Biochemist: The target is a DUF1905 domain-containing protein from Sulfolobaceae: MALSMPLVIPKRKIYRGHKGSYEFYVIYIPQDFNNLLPIPAFVSIIYNNETIKVGVKKPFKVGRVKYAVILPKELAPIWDKIMQENKEVILVLEPVST

The starting antibody Fv, with its heavy (HC) and light (LC) chains each numbered sequentially, is: VH: QVQLQESGPGLVKPSETLSLTCTVSGFSVSSYNWHWVRQAPGKGLEWLGVILILGITNYNTPFTSRLTISVDTSKNQFSLKLSSVTAADTAVYYCARSNYGGFDHWGQGTLVTVSS VL: EIVLTQSPDFQSVTPKEKVTITCRASQSVGTDLHWYQQKPDQSPKLLIKHASTLQSGIPSRFSGSGSGTDFTLTINSLEAEDAATYYCQQNNNNTATFGQGTKLEIK

Backbone model:
């Protein structure tokens, strides 16, 4: 029952990307986790002993081997603060459960 | 309405384990970050540690060898065990919640005295 | 370890006057600095979060400012019920530490 396992992925950085004038926030997943990814996943970010609940997201493939999660723009002030401080976070992915 | 309530023995003998429980009502214990903070009589506040989602813990450095924080989701509680106590561990112990913005909810506190 | 040093340790203040309490961090904490009020035999109460954001339900006479290493809590017009001990607390870099406290008394 591999589909019931949460993933706790340390040492992740949040990036701001651009597509034209459109900005987005993204966090990448190491390819070693590809076969274990819950898709869709309930996503949380742990930063400074705080749990930031992102919600249900669909990890998507970037290029040939990488997956990523788009982070909500509604929380941009939090993402910008983490990025400005050059901090690493923990990415938590849980199966969307019954 | 979120409420936190500490419970446990008020008196603990030296060298034994101090054990406290925080009962959470109004929210699921699985939903937030739960801290233990203590205050020796006449002294300031001292952070002990936190338990996060999935049982992830972070302890204040002086306590890493003696402190265990755990969660019981079936009882909606989290707990503290502090081993090998001395008189220096006599304090009021608070449980507290954080939600990205400091400790916004606190229990009433419970005095634990370490004495023979 | 990040050490927070508050000033003053103690202040006796006349009602209606402005009170300023400072907190200095031994290294930058960005805006991860929070202020609490504690009255005798009570739990701490969050006043200000993230250096300057007033917590819901807290009177507007309380304000906070600063970033990095130097922070200030201001009580613009002191009320009698503001007699208490005040603490700053940081949660930067996966740690949490409190300042030593500032006790305010009413003259």
């Amino acid at each position: 029952m591999a589909l019931s396992m949460p993933l706790v992925i340390p040492k992740r950085k949040i990036y701001r990307g651009h597509k034209g004038s459109y900005e987005f926030y993204v966090i990448y997943i190491p390819q070693d986790f590809n076969n274990l990814l819950p898709i869709p996943a309930f996503v949380s970010i742990i930063y400074n002993n705080e749990t930031i609940k992102v919600g249900v997201k669909k990890p998507f493939k970037v290029g040939r081997v990488k997956y990523a999660v788009i982070l909500p723009k509604e929380l941009a002030p939090i993402w910008d603060k983490i990025m400005q401080e050059n901090k690493e976070v923990i990415l938590v992915l849980e199966p969307v459960s019954t | 309405q979120v409420q936190l309530q500490e419970s446990g023995p008020g008196l603990v003998k030296p060298s034994e384990t101090l054990s406290l429980t925080c009962t959470v009502s109004g929210f699921s214990v699985s939903s937030y970050n739960w801290h233990w903070v203590r205050q020796a009589p006449g002294k300031g506040l001292e952070w002990l540690g936190v338990i996060l989602i999935l049982g992830i813990t972070n302890y204040n450095t002086p306590f890493t060898s003696r402190l265990t924080i755990s969660v019981d989701t079936s009882k909606n509680q989290f707990s503290l065990k502090l081993s090998s106590v001395t008189a220096a561990d006599t304090a009021v112990y608070y449980c507290a919640r954080s939600n990205y913005g400091g400790f916004d909810h606190w229990g009433q506190g419970t005095l634990v005295t370490v004495s023979s | 370890e990040i050490v927070l040093t508050q000033s003053p340790d103690f202040q006796s203040v006349t009602p209606k006057e402005k009170v300023t309490i400072t907190c200095r961090a031994s290294q930058s904490v960005g805006t991860d600095l929070h202020w609490y009020q504690q009255k005798p035999d009570q739990s701490p109460k969050l006043l200000i979060k993230h250096a300057s954001t007033l917590q819901s339900g807290i009177p507007s006479r309380f304000s906070g400012s600063g970033s990095g290493t130097d922070f200030t809590l201001t009580i613009n017009s002191l009320e009698a019920e503001d007699a208490a001990t005040y603490y700053c607390q940081q949660n930067n870099n996966n740690t949490a530490t409190f300042g030593q406290g500032t006790k305010l008394e009413i003259k």

Structural biologist: Every structure and every effect on binding here is a computational prediction, not a measurement.

Biochemist: What happens with HC S98T/LC D32N?

Structural biologist: HC S98 hydrogen-bonds to target E50. LC D32 bonds to target N48 and forms a salt bridge with K81, but lies near the like-charged E85. Predicted affinity rises, making this variant the incumbent, the design that further mutations build on. HC T98 keeps its bond, while LC N32 hydrogen-bonds to target N48, K81 and E85. Relief of charge repulsion may help, though the pair doesn't separate the two contributions.

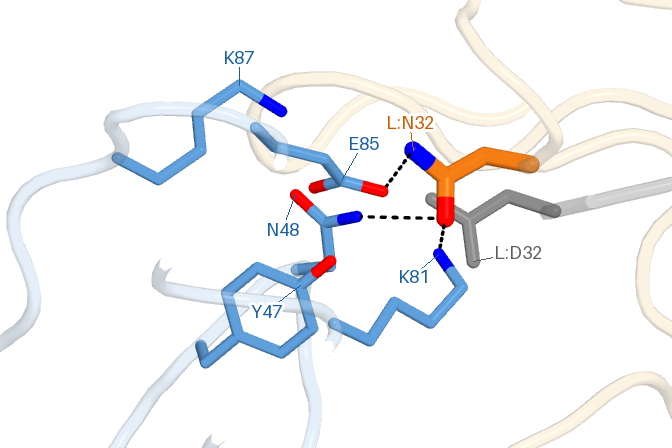
LC D32N is shown with the old side chain gray, the new one orange, and target residues including N48, K81 and E85 blue. Each close-up shows one of several predicted models, with close polar atoms joined by dashes; the description keeps to bonds found in a majority of the models.

Biochemist: And HC I53Y, in CDR-H2?

Structural biologist: The isoleucine rests against target I46 and T51, with a backbone hydrogen bond to T51. With tyrosine, predicted affinity falls. The ring contacts target T51, K53 and E94 and hydrogen-bonds to E94, which apparently doesn't repay losing the backbone bond and the hydrophobic contact with I46.

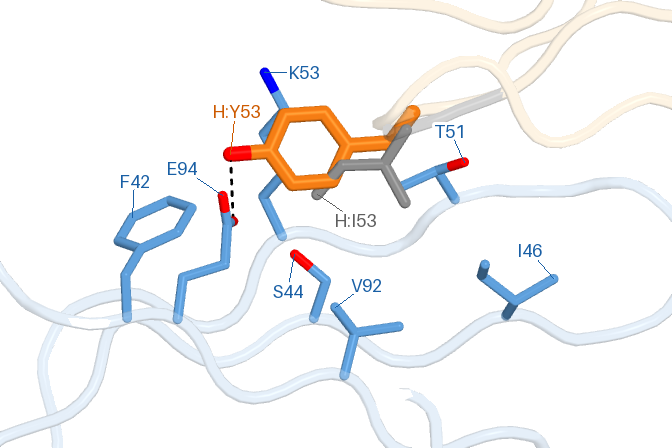
HC I53Y is shown with target I46, T51, K53 and E94.

Biochemist: What about HC I53E/Y100F?

Structural biologist: HC I53 sits on target I46 and T51, while HC Y100 in CDR-H3 lies against target I52 and I78, its backbone bonded to E50. Predicted affinity falls sharply. No reliable binding arrangement emerges, so new contacts can't be read. A charge beside the hydrophobic target I46 is a plausible cause, but neither mutation is isolated here.

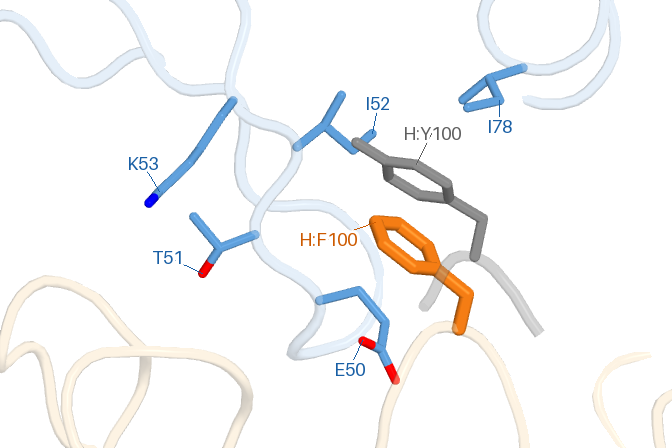
HC Y100F is shown with target E50, I52 and I78.

Biochemist: How does LC N32R fare?

Structural biologist: This CDR-L1 asparagine hydrogen-bonds to target N48, K81 and E85. There is a large fall in predicted affinity, and the antibody's placement becomes uncertain. Arginine may be too long for this polar site, and its charge could repel target K81.

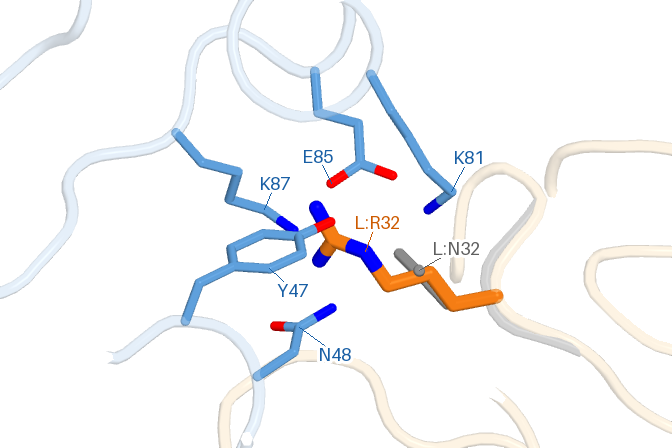
LC N32R is overlaid on the incumbent's pose, near target N48, K81 and E85.

Biochemist: Suppose the mutations are HC H35L/LC T31W.

Structural biologist: Both original residues are marginal contacts: HC H35 grazes target N49, and LC T31 just reaches target K81 and E85. Predicted affinity falls steeply. HC L35 makes no consistent contact, and LC W31 leans on target K81. Hydrogen bonds from HC N33 to target E50 and from LC N32 to target K81 disappear, suggesting that one or both mutations disturb their neighbors.

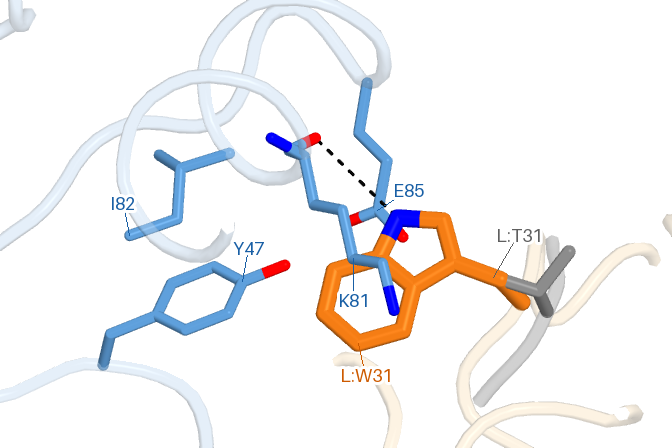
LC T31W is shown with target Y47, K81 and E85.

Biochemist: What does HC V50I/I53V do?

Structural biologist: HC V50 touches target N49, and HC I53 meets target I46 and T51. Predicted affinity falls a long way, with no trustworthy complex to inspect. Both mutations are conservative, so the fit may be tight: added bulk at HC 50 could crowd, or lost bulk at HC 53 could leave a gap.

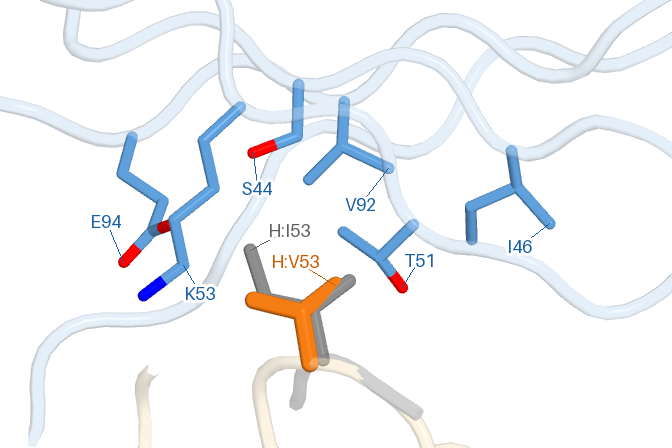
HC I53V is shown with target I46, T51 and V92.

Biochemist: And HC Y100E?

Structural biologist: The tyrosine covers target I52 and I78 and bonds through its backbone to E50. Glutamate brings a large fall in predicted affinity. The backbone bond survives, but the packing goes, as does the contact of HC I53 with target I46. A carboxylate probably suits neither this hydrophobic patch nor the nearby acidic target E50.

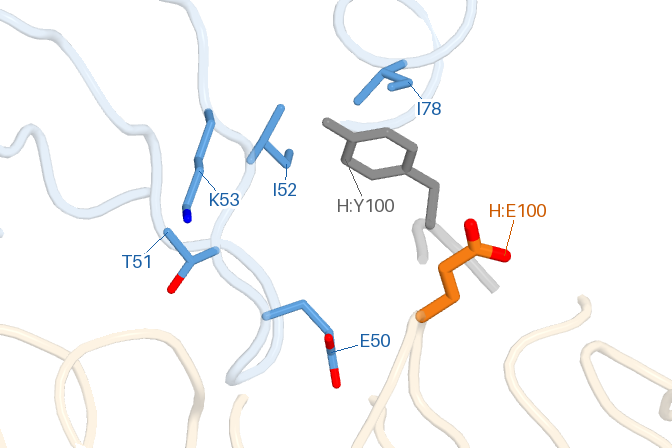
HC Y100E is shown with target E50, I52 and I78.

Biochemist: What comes of HC V50Q?

Structural biologist: The valine sits against target N49. Predicted affinity falls heavily, and the binding mode is unresolved. Although its target partner is polar, this position seems to need a compact side chain, and glutamine may not fit.

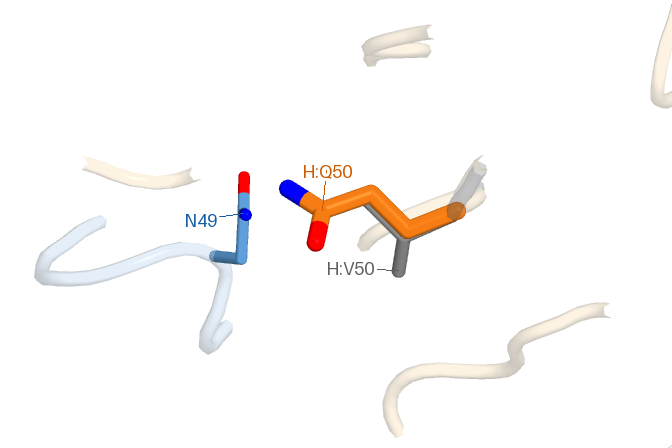
HC V50Q is overlaid on the incumbent's pose, beside target N49.

Biochemist: How about HC L52N/T98Y?

Structural biologist: HC L52 lies along target N49 and E50, and HC T98 hydrogen-bonds to that same glutamate. The fall in predicted affinity is large, and the modelled complex is too uncertain to describe. Losing leucine's nonpolar surface or forcing a ring into threonine's place could each be responsible.

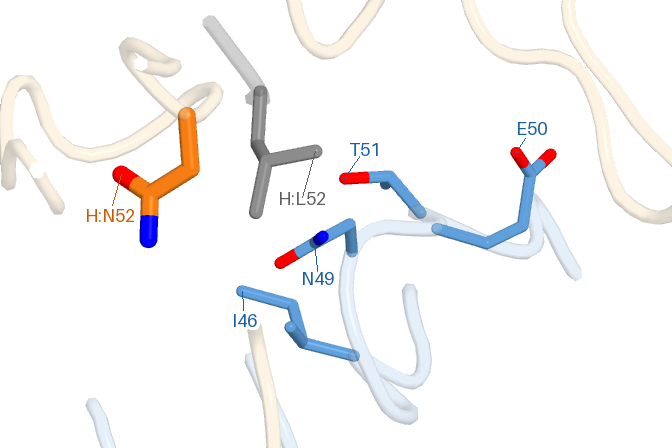
HC L52N is shown with target I46, N49 and E50.

Biochemist: What happens with HC Y100F/LC N93G?

Structural biologist: HC Y100 contacts target I52 and I78, with its backbone bonded to E50. LC N93 hydrogen-bonds to target K87 and, through its backbone, to N48. Predicted affinity rises, and both mutations join the incumbent. HC F100 now nestles against target Y47, I78 and K81. Both backbone bonds persist, though LC G93 gives up target K87 and LC N94 loses contacts with target N48 and N49. A less polar ring may settle better, or glycine may relax CDR-L3; neither can take sole credit.

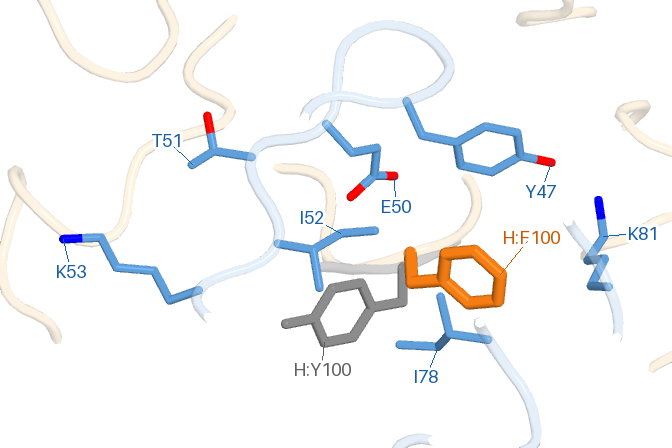
HC Y100F is shown with target Y47, I52, I78 and K81.

Biochemist: And HC N99R?

Structural biologist: The asparagine only brushes target E50. Predicted affinity is essentially unchanged, so the incumbent stays. HC R99 bonds to target E50 through its backbone but forms no salt bridge, which may be why the charge adds nothing evident.

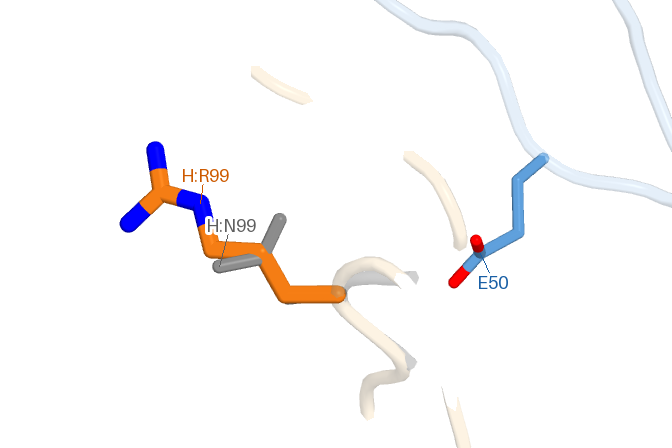
HC N99R is shown with target E50.

Biochemist: What does HC T98S do?

Structural biologist: The threonine hydrogen-bonds to target E50. On returning to serine, predicted affinity falls. That bond remains, but backbone bonds from HC I53 to target T51 and from HC G101 to target E50 are lost, along with the contact of HC L54 with target V92. Threonine's extra methyl group probably helps hold the surrounding loops in position.

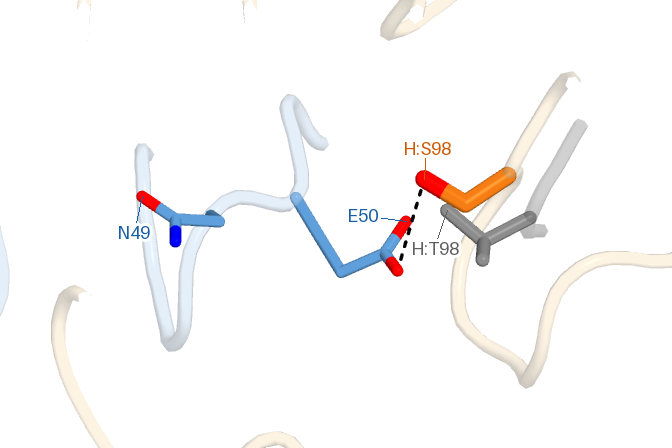
HC T98S is shown with target N49 and E50.

Biochemist: How does HC I53P/F100Y compare?

Structural biologist: In the incumbent, HC I53 touches target I46, T51 and V92 and has a backbone bond to T51, while HC F100 meets target Y47, I78 and K81. Predicted affinity falls sharply. HC P53 retains only packing against target T51, and HC Y100 trades target K81 for I52. Proline lacks an amide hydrogen and constrains the backbone, which could explain the missing bond, though tyrosine may share the blame.

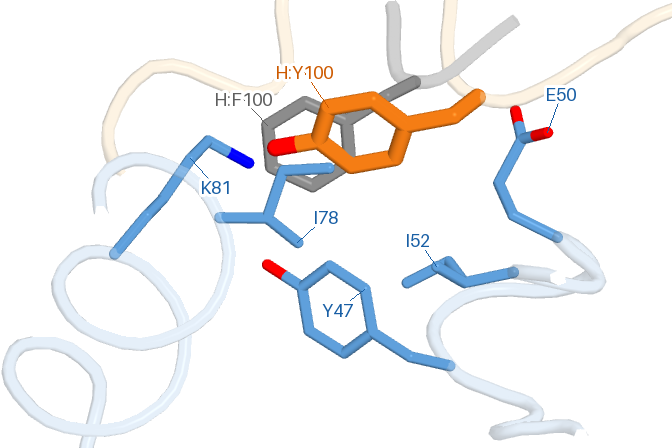
HC F100Y is shown with target Y47, I52, I78 and K81.

Biochemist: What about LC N92Y/G93N?

Structural biologist: LC N92 hydrogen-bonds to target K87, and the LC G93 backbone to target N48. Here predicted affinity falls. LC Y92 lies against target K87 without bonding to it, while LC N93 keeps the backbone bond and adds one to that lysine. LC T31 and N94 also gain interactions, so the contacts don't readily explain the result.

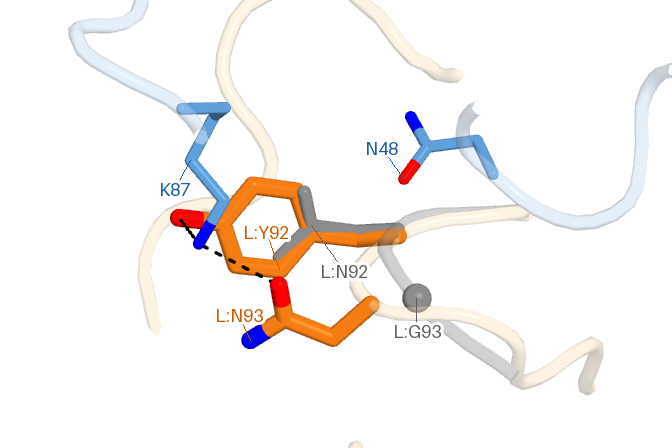
LC N92Y/G93N is shown with target N48 and K87.

Biochemist: And HC S31K/N58L?

Structural biologist: HC S31 skims target K53, whereas HC N58 both touches and hydrogen-bonds to target N49. The pair gives a steep fall in predicted affinity. HC K31 stays marginal, HC L58 keeps contact without the bond, and HC V50 loses hold of target N49. Despite new LC hydrogen bonds, depriving target N49 of a polar partner may be costly, as may placing lysine near target K53.

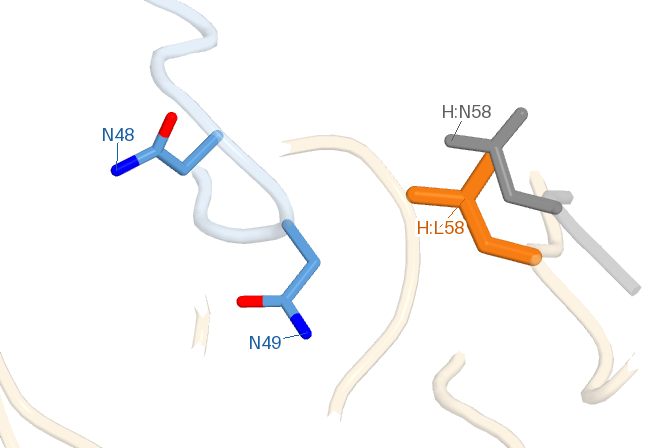
HC N58L is shown with target N48 and N49.

Biochemist: What comes of LC A96I?

Structural biologist: This CDR-L3 alanine has no consistent contact with the target. With isoleucine, predicted affinity rises, and the variant becomes the incumbent. LC I96 reaches target N49, and LC N91 gains packing against target N48 and hydrogen bonds to N49 and the N48 backbone, although LC N32 loses its bond to target N48. The larger side chain probably fills a gap and steadies this target loop.

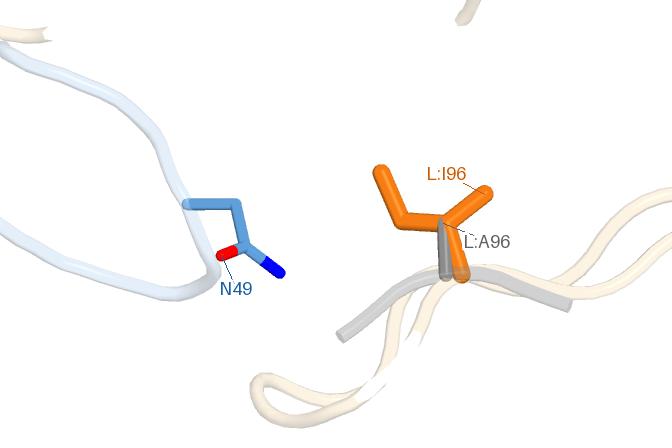
LC A96I is shown with target N49.

Biochemist: How does HC I53N fare?

Structural biologist: The isoleucine still rests on target I46 and T51, with its backbone bonded to T51. Predicted affinity falls greatly. HC N53 touches and hydrogen-bonds to target T51 but leaves I46, and both HC F100 and LC H50 lose contact with target K81. A polar bond again seems a poor substitute for hydrophobic fit.

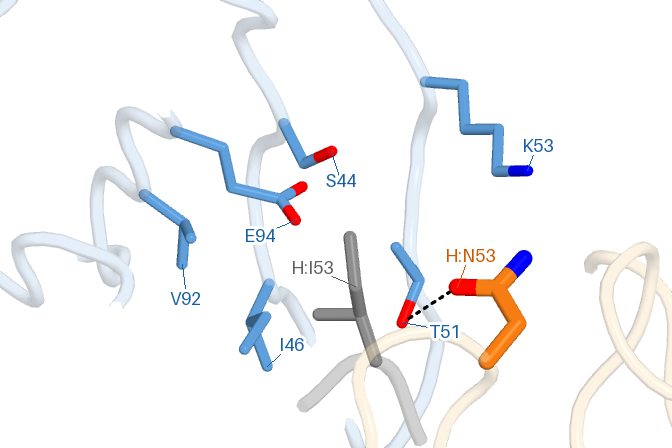
HC I53N is shown with target I46, T51 and V92.

Biochemist: And HC F100P/G101K?

Structural biologist: HC F100 lies against target Y47, I78 and K81, and both HC residues bond to target E50 through their backbones. Predicted affinity falls by a wide margin. HC P100 touches target E50 and HC K101 forms a salt bridge with it, but the aromatic packing and both backbone bonds are gone. Those losses likely outweigh the new charge pair.

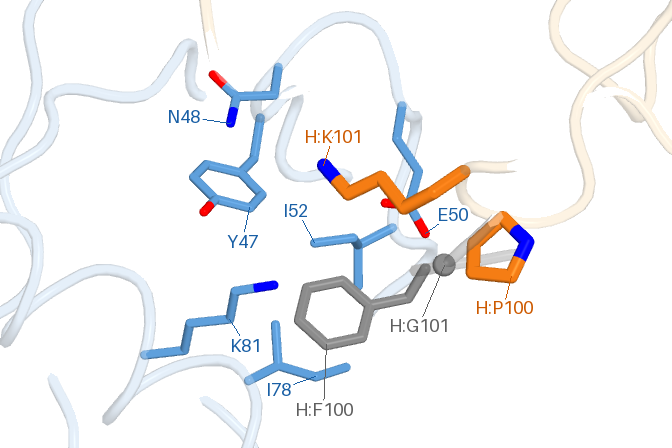
HC F100P/G101K is shown with target Y47, E50, I78 and K81.

Biochemist: Which variant is best overall?

Structural biologist: The one carrying HC S98T/Y100F and LC D32N/N93G/A96I. Its predicted affinity is far above that of the starting design, and its interface is confidently modelled. Its sequence is: VH: QVQLQESGPGLVKPSETLSLTCTVSGFSVSSYNWHWVRQAPGKGLEWLGVILILGITNYNTPFTSRLTISVDTSKNQFSLKLSSVTAADTAVYYCARTNFGGFDHWGQGTLVTVSS VL: EIVLTQSPDFQSVTPKEKVTITCRASQSVGTNLHWYQQKPDQSPKLLIKHASTLQSGIPSRFSGSGSGTDFTLTINSLEAEDAATYYCQQNNGNTITFGQGTKLEIK

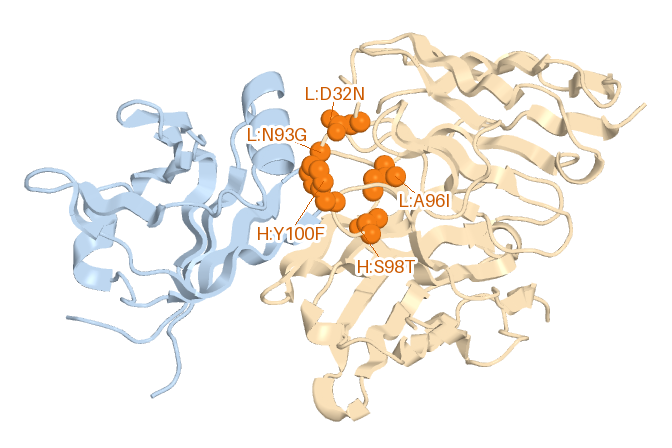
The whole final complex is shown with the target pale blue, the antibody pale orange, and side chains that differ from the start as orange spheres.

Biochemist: So what does this target want from a binder?

Structural biologist: The predictions favor a close fit around the target stretch from N48 to T51. Target N49 takes nonpolar packing from HC V50, HC L52 and LC I96, plus hydrogen bonds from HC N58 and LC N91. Target E50 takes bonds from HC N33, the CDR-H3 backbone and HC 98, where threonine is preferred to serine. The CDR-L3 backbone, including LC G93, holds target N48.

Around that center, they favor isoleucine at HC 53 against target I46 and T51, and an aromatic ring at HC 100 against target Y47, I78 and K81. In the best variant, neutral asparagines serve the charged edge, with LC N32 bonding to target K81 and E85, and LC N92 to target K87.

The predictions argue against tyrosine or asparagine at HC 53, glutamate at HC 100, glutamine at HC 50 and arginine at LC 32. Proline where the backbone bonds to the target also looks unfavorable, though it appears only in paired mutations. An added hydrogen bond or salt bridge is not expected to make up for lost packing at HC 53 or HC 100.